# Reading the interface between a minibinder and an NmrA-like protein

The starting design is a helical minibinder of 69 residues, modelled with its first two helices lying against an NmrA-like domain-containing protein from flowering plants (Mesangiospermae).

Target sequence: MADKSKILIIGGTGYIGKLLVEAGVKAGHPIYILVRQSTLFDPSKSSLIDSFNKSGVTLIIGDLFDHESLVNAIRLVDVVISTVDLALVGHQLKIIAAIKEAGNVKKFYPSEYGNDVDRVNGVEPAKTAFASKAQIRRAIEDEGIPHTYIVSYCTFGYFLQTLAQPVLEAEAPPMDKIDVLGDGNVKVVYNEEHDIATYTIKTVDDPRTLNKIVYLKPPSNIYSFNKLVSLWEKKINKTLEKCYLSEEQVLKQIRESQDPLMQLMLSLRHSVYVMGDQTNFEIEPSFGVEASALYPDVKYTTVDEYLDRFV

Starting binder: GPDPFEQINFLLDELYEDFSMLLFLAQLMTPEEVMRHAEKLIEKRAGELSDEDMERIRDAFREFVRQKR

In silico complex, binder last:
Amino acid sequence: MADKSKILIIGGTGYIGKLLVEAGVKAGHPIYILVRQSTLFDPSKSSLIDSFNKSGVTLIIGDLFDHESLVNAIRLVDVVISTVDLALVGHQLKIIAAIKEAGNVKKFYPSEYGNDVDRVNGVEPAKTAFASKAQIRRAIEDEGIPHTYIVSYCTFGYFLQTLAQPVLEAEAPPMDKIDVLGDGNVKVVYNEEHDIATYTIKTVDDPRTLNKIVYLKPPSNIYSFNKLVSLWEKKINKTLEKCYLSEEQVLKQIRESQDPLMQLMLSLRHSVYVMGDQTNFEIEPSFGVEASALYPDVKYTTVDEYLDRFV
Amino acid sequence: GPDPFEQINFLLDELYEDFSMLLFLAQLMTPEEVMRHAEKLIEKRAGELSDEDMERIRDAFREFVRQKR
Repeated sequence: MADKSKILIIGGTGYIGKLLVEAGVKAGHPIYILVRQSTLFDPSKSSLIDSFNKSGVTLIIGDLFDHESLVNAIRLVDVVISTVDLALVGHQLKIIAAIKEAGNVKKFYPSEYGNDVDRVNGVEPAKTAFASKAQIRRAIEDEGIPHTYIVSYCTFGYFLQTLAQPVLEAEAPPMDKIDVLGDGNVKVVYNEEHDIATYTIKTVDDPRTLNKIVYLKPPSNIYSFNKLVSLWEKKINKTLEKCYLSEEQVLKQIRESQDPLMQLMLSLRHSVYVMGDQTNFEIEPSFGVEASALYPDVKYTTVDEYLDRFV
Repeated sequence: GPDPFEQINFLLDELYEDFSMLLFLAQLMTPEEVMRHAEKLIEKRAGELSDEDMERIRDAFREFVRQKR
């Protein structure tokens, strides 16, 4: 019997959400997405919505802020995956309430897809962002809702394209100069966005992931920043000018930034590259499992392969 | 009163994510800082927004500031 769990994805037109929809369909899951009526009429989403319809995805008109619509959608499925933006993380209490009322959900995936928020040492504004996600974990656990927490660390698009530089956007890694946050020896974990979706979907019907944190730590994608820079230097056949920023200098940049979005970005990089929050603990079987070990047949994209695109 | 995130929820897309994120970060700011950053972002987006939408965004931030007290 090939009964794949029915999956509702909240945030299914978003960055990670659309990749989860694609991965779920490919894996043979019946996929449902909650869409606002306004999203259906958004020209920037029309091609994506058309592709969902052609793939047999079920579109449910509803809204996180409409309790009845949420309960009705949840009653149709076995598994709920939330990929709501950071701005809406706290509002996942509405999803938890709807899951409790519906009573049929086998597993809930709150919007995570970053660091392990119970094992971080952040400064503001990242500290509040981590705390908001941790509070959702506690609410899920307090209600006794079966769950999986996906810890996917740094995405290739956001972290490799900028080579972790303190800029919000870049078209490619730097060619001349680079800032190194801290001493550059902290190990950092990177994941390609489609692989995050593939691993997440593989966990849906896997009892080994029930009430566990699933860490995406593929061995070929764990780099110290110094090693990552050396790899990039080899690809461009050039040595970059390096400026090492002490923790005190990084904290000063955070305090002095006049842009709240830049402050958030810098404080997240402090957690990752200075505090070592991704790699300063061991995964214990009592709380966690590692995805590449669970699914050795998944051929993930390596950092090395990805960086070739920029040369 | 109405939830400020709900008031701008229908505007959430790539163009307006920065307003949503600013409203999230506003919990760490003084009321004066909130409105200053909101006005800066509205000015940045002025060519992309109707006068009605700009005022709805202002009202969401004003409501947030009122609720902080």

Binder helix 1 meets target R36, D63, F65, A87 and H91. Helix 2 covers a largely nonpolar surface that includes target L86, P125 and P260. All structures and binding effects here are a prediction model's presumably sensible estimates, and none is measured.

## Trial 1: F5Y, L22I, L25E

Problem: Binder F5 rests against target A87 and H91, L22 against P260, and L25 against P125 and P260. What do F5Y, L22I and L25E do together?

Solution: Computed binding goes down sharply, and the binder cannot be placed reliably. A carboxylate among nonpolar proline rings is a plausible cause, though no substitution is isolated.

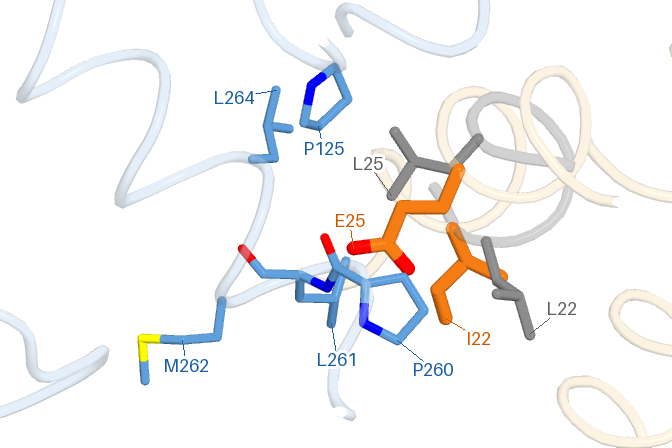
L25E and L22I, overlaid on the earlier pose near target P125, P260 and L264, with old side chains gray, new ones orange and target residues blue. Only one of the repeated predictions is pictured each time, with dashes for its possible hydrogen bonds; only those that persist from model to model count as bonds in the text.

## Trial 2: F24Q

Problem: Binder F24 nestles among target L86, A87, T128 and A129. How does F24Q fare there?

Solution: It ranks far worse than the starting design, with no dependable placement. A polar amide probably cannot reproduce the ring's broad hydrophobic contact.

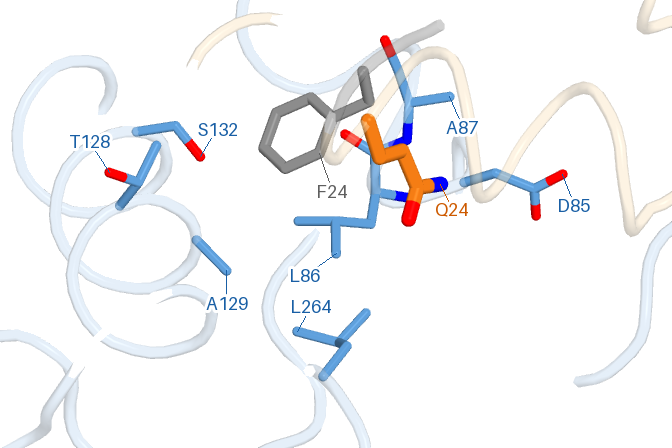
F24Q, overlaid on the earlier pose near target L86, A87, T128 and A129.

## Trial 3: F5K, L12K, M29R

Problem: Binder F5 contacts target A87 and H91, while loop residues L12 and M29 graze L88 and lean on P260, respectively. What follows from F5K, L12K and M29R?

Solution: The calculation strongly disfavors the set and leaves the complex uncertain. Putting charges into these mostly nonpolar contacts may cost hydration without supplying partners.

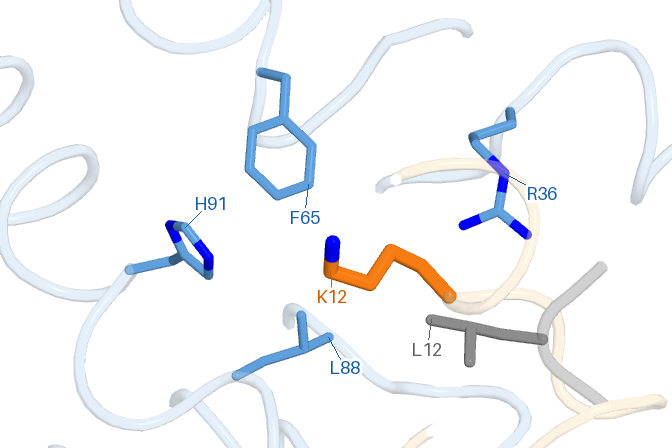
L12K near target R36, F65, L88 and H91.

## Trial 4: E6Q, L22K, L28I

Problem: Binder E6 lies against target F65, L22 against P260, and L28 against P125. Where do E6Q, L22K and L28I leave the design?

Solution: It is much less likely to bind, by the model, and its position is unresolved. Lysine may suit the proline surface poorly, or isoleucine's branching may disturb packing.

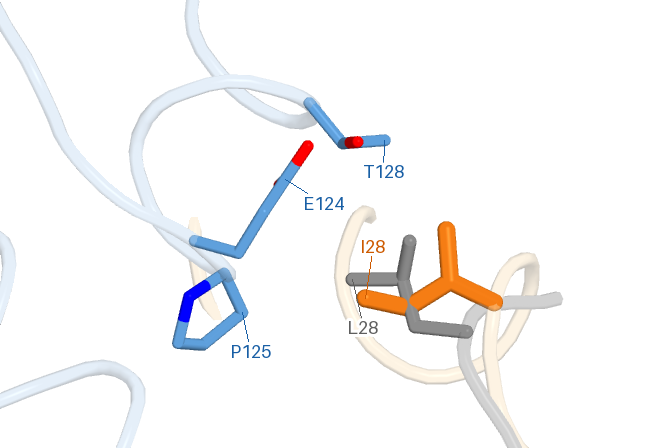
L28I, overlaid on the earlier pose near target E124, P125 and T128.

## Trial 5: F24M

Problem: F24M puts a flexible, nonpolar chain where the binder's ring meets target L86, A87, T128 and A129. What happens?

Solution: The substitution is predicted to be very damaging, and no clear binding mode emerges. Taken with F24Q, this suggests that the ring's size and flat shape matter beyond hydrophobicity.

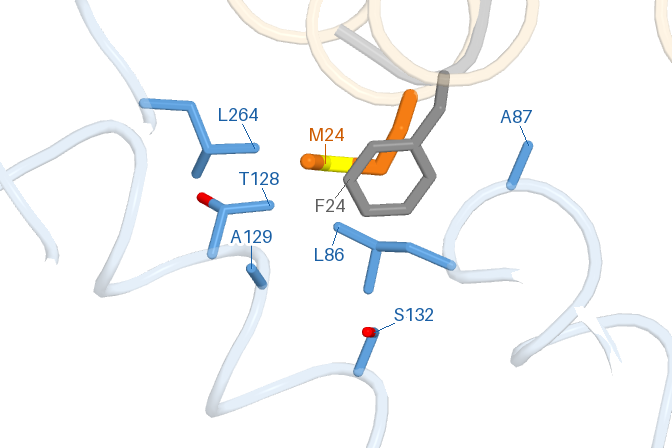
F24M near target L86, A87, T128 and A129.

## Trial 6: Q27K

Problem: Q27, on binder helix 2, only brushes target T128. Does Q27K matter?

Solution: The variant ranks worse, and its placement is doubtful. So slight a contact does not explain the loss.

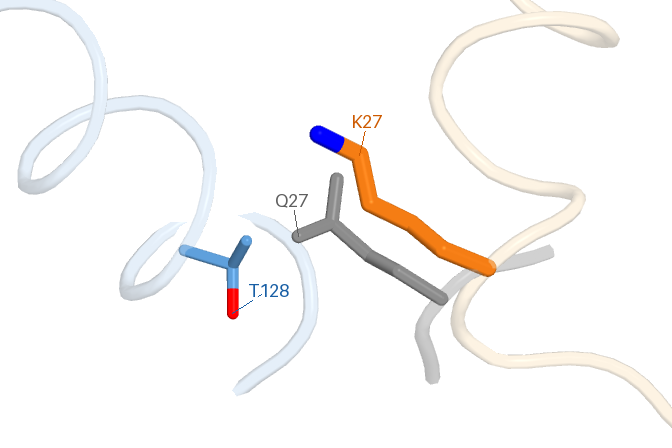
Q27K beside target T128.

## Trial 7: D3G, E6R, F10H

Problem: Binder E6 contacts target F65, while D3 skims F65 and H91, and F10 skims R36 and S38. What is the effect of D3G, E6R and F10H?

Solution: Computed binding falls steeply, leaving no trustworthy contacts to inspect. Glycine might loosen the start of helix 1, but the arginine or histidine could equally be responsible.

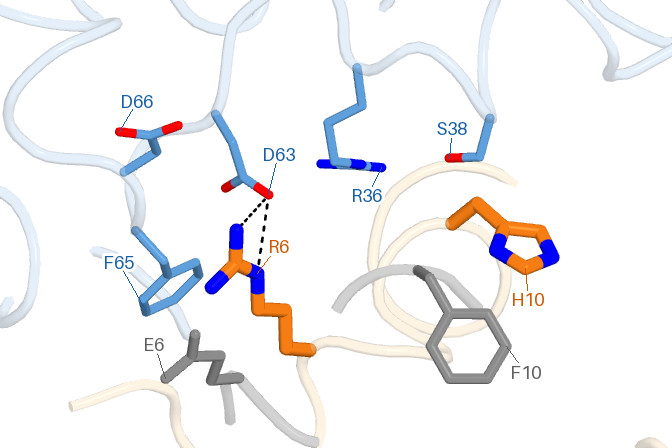
E6R and F10H near target R36, S38, D63 and F65.

## Trial 8: M29L

Problem: Binder M29 leans on target P260 from a loop. How does M29L compare?

Solution: It is predicted to be tolerated, ranking about level with the starting design, which remains the current lead. Leucine keeps the P260 contact, probably because it is similarly nonpolar. Elsewhere, binder F5 gains target F65, while binder M21 loses target L86.

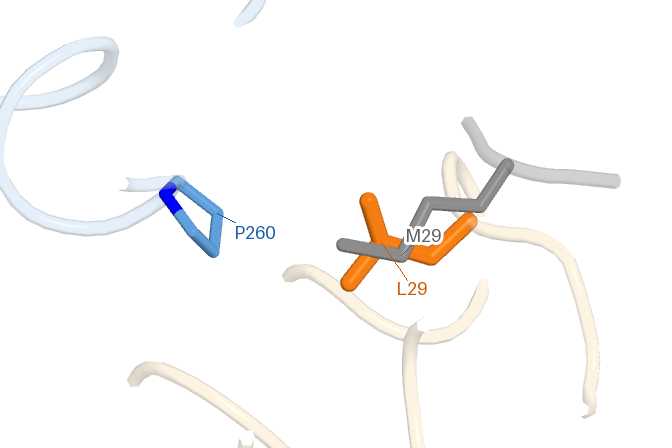
M29L beside target P260.

## Trial 9: F5L, D18S, F24I

Problem: Binder F5 meets target A87 and H91, D18 grazes L261, and F24 occupies the patch around L86 and A129. What comes of F5L, D18S and F24I?

Solution: The design ranks far worse and has no settled position. Losing the F24 ring fits the earlier results, although the other substitutions may contribute.

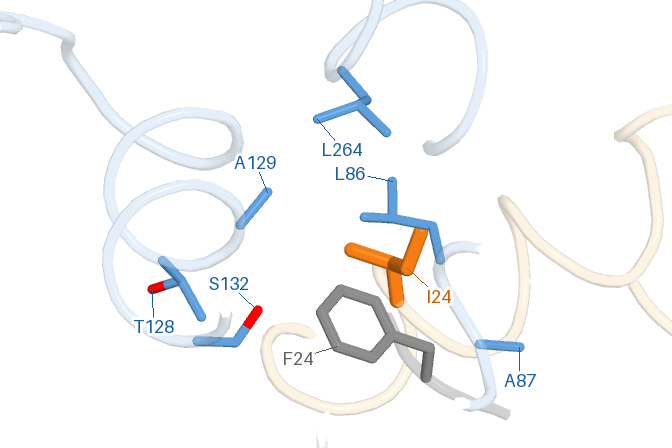
F24I near target L86, A87, T128 and A129.

## Trial 10: E17R, A38M, K68M

Problem: Binder E17, A38 and K68, on helices 2, 3 and 4, make no lasting target contact. What do E17R, A38M and K68M change?

Solution: Computed binding goes up, and all three substitutions enter the current lead. R17 forms a salt bridge with target D85, while neither methionine steadily engages the target. The charge pair is a plausible explanation, but it is not tested alone.

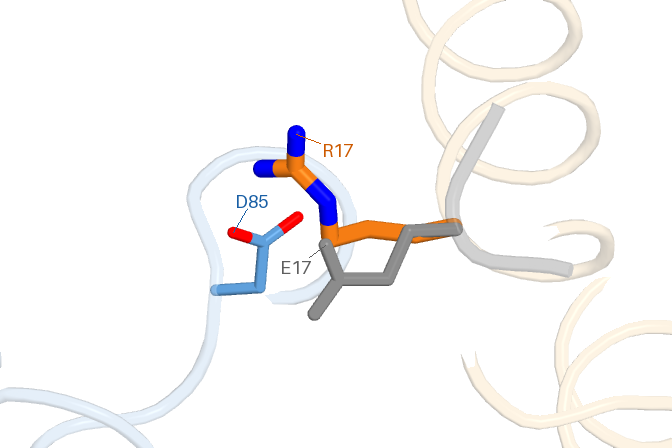
E17R beside target D85.

## Trial 11: E6K

Problem: In the current lead, binder E6 rests on target F65, close to D63. What does E6K do?

Solution: The calculation strongly favors it, and this variant becomes the current lead. K6 keeps the F65 contact and probably relieves repulsion from D63, although no salt bridge appears there. Binder L11 gains a backbone hydrogen bond to target R36, and binder L12 and D13 settle against target S38 and T39.

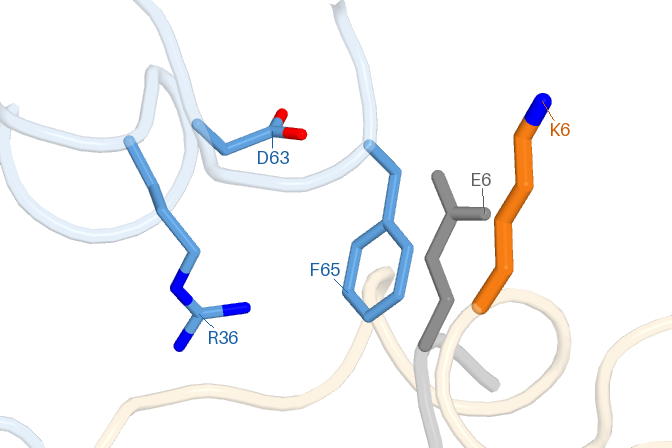
E6K near target R36, D63 and F65.

## Trial 12: L25A

Problem: Binder L25 now sits against target P260 and L264. How does L25A fare?

Solution: By the model, it is far less likely to bind than the current lead, and its docking is uncertain. Alanine suits helices but is presumably too short to cover this hydrophobic patch.

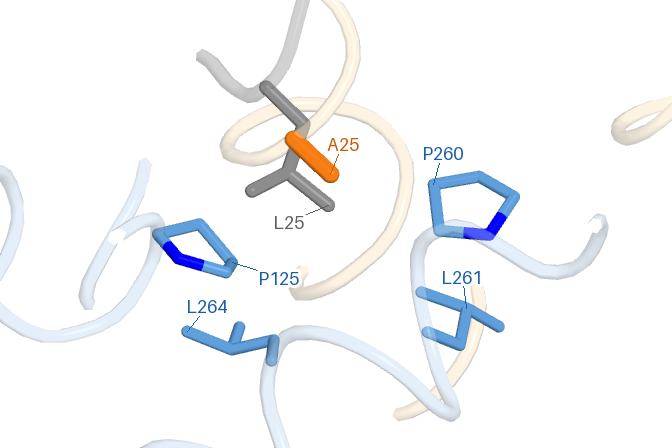
L25A near target P125, P260, L261 and L264.

## Trial 13: D13H, L25V, L28E

Problem: Binder D13 forms a salt bridge with target R36 and hydrogen bonds with T13 and T39, close to acidic D42. Binder L25 meets target P260 and L264, and L28 meets E124 and P125. What follows from D13H, L25V and L28E?

Solution: The combination is predicted to be severely damaging, with no reliable arrangement. Histidine likely disrupts the polar network, valine has less reach, and glutamate may repel target E124. Their shares cannot be separated.

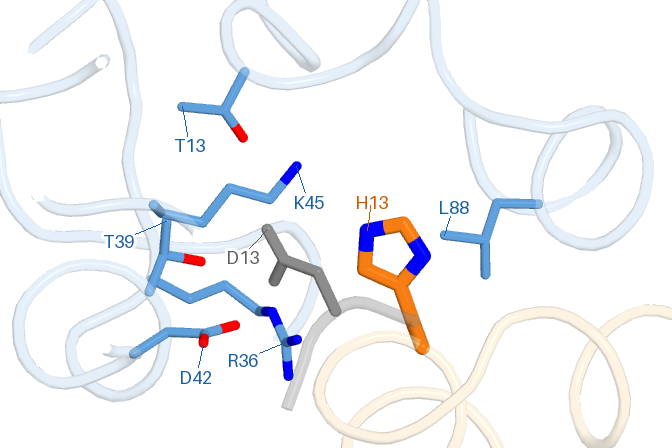
D13H, overlaid on the earlier pose near target T13, R36, T39 and D42.

## Trial 14: P4L, N9Y, L12S

Problem: Binder P4 has no steady partner, N9 hydrogen-bonds to target R36 and D63, and L12 lies against S38 and D42. Where do P4L, N9Y and L12S rank?

Solution: They rank far worse than the current lead. Y9 touches target R36, D63 and F65 and keeps the backbone bond to R36, but the side-chain hydrogen bonds vanish. S12 only grazes the target, and L4 stays unengaged.

Binder D3 gains contact with target F65 and a salt bridge to K94, while binder F24 loses target T128. The lost hydrogen bonds and packing probably outweigh the gains.

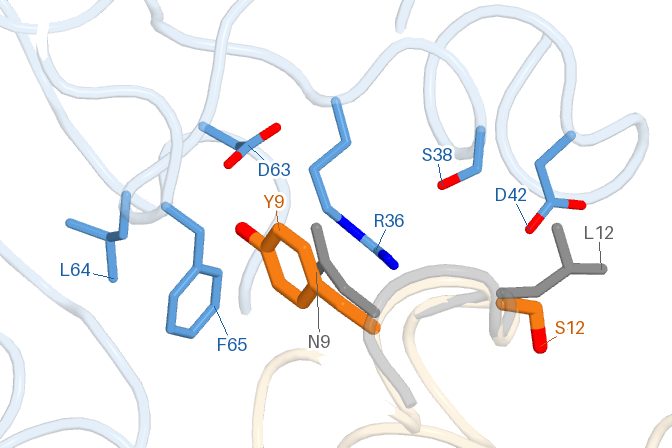
N9Y and L12S near target R36, S38, D42, D63 and F65.

## The design carrying E6K, E17R, A38M and K68M

The best design comes from trial 11. It ranks far better than the start, and its interface is predicted with confidence.

Final binder: GPDPFKQINFLLDELYRDFSMLLFLAQLMTPEEVMRHMEKLIEKRAGELSDEDMERIRDAFREFVRQMR

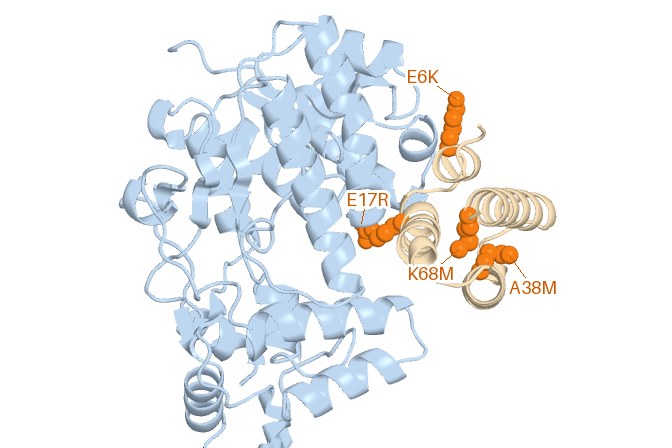
The final complex, with the target pale blue, the binder pale orange and side chains that differ from the start as orange spheres.

## What this target wants

The predictions favor an aromatic ring at binder position 24, against target L86, A87, T128 and A129, and a leucine-sized hydrophobe at 25, against P260 and L264. Single substitutions support both. Position 29 accepts methionine or leucine, while 27 prefers glutamine to lysine.

Near target D63, the calculation favors lysine over glutamate at binder position 6. With evidence only from grouped substitutions, it also favors binder R17 opposite target D85, the polar bonds of N9 and D13 around target R36, and nonpolar side chains at 5, 12 and 28.

The changes to avoid, by these predictions, are replacing the F24 ring, shortening L25 and, less certainly, putting charges into hydrophobic contacts or disturbing the hydrogen bonds around target R36.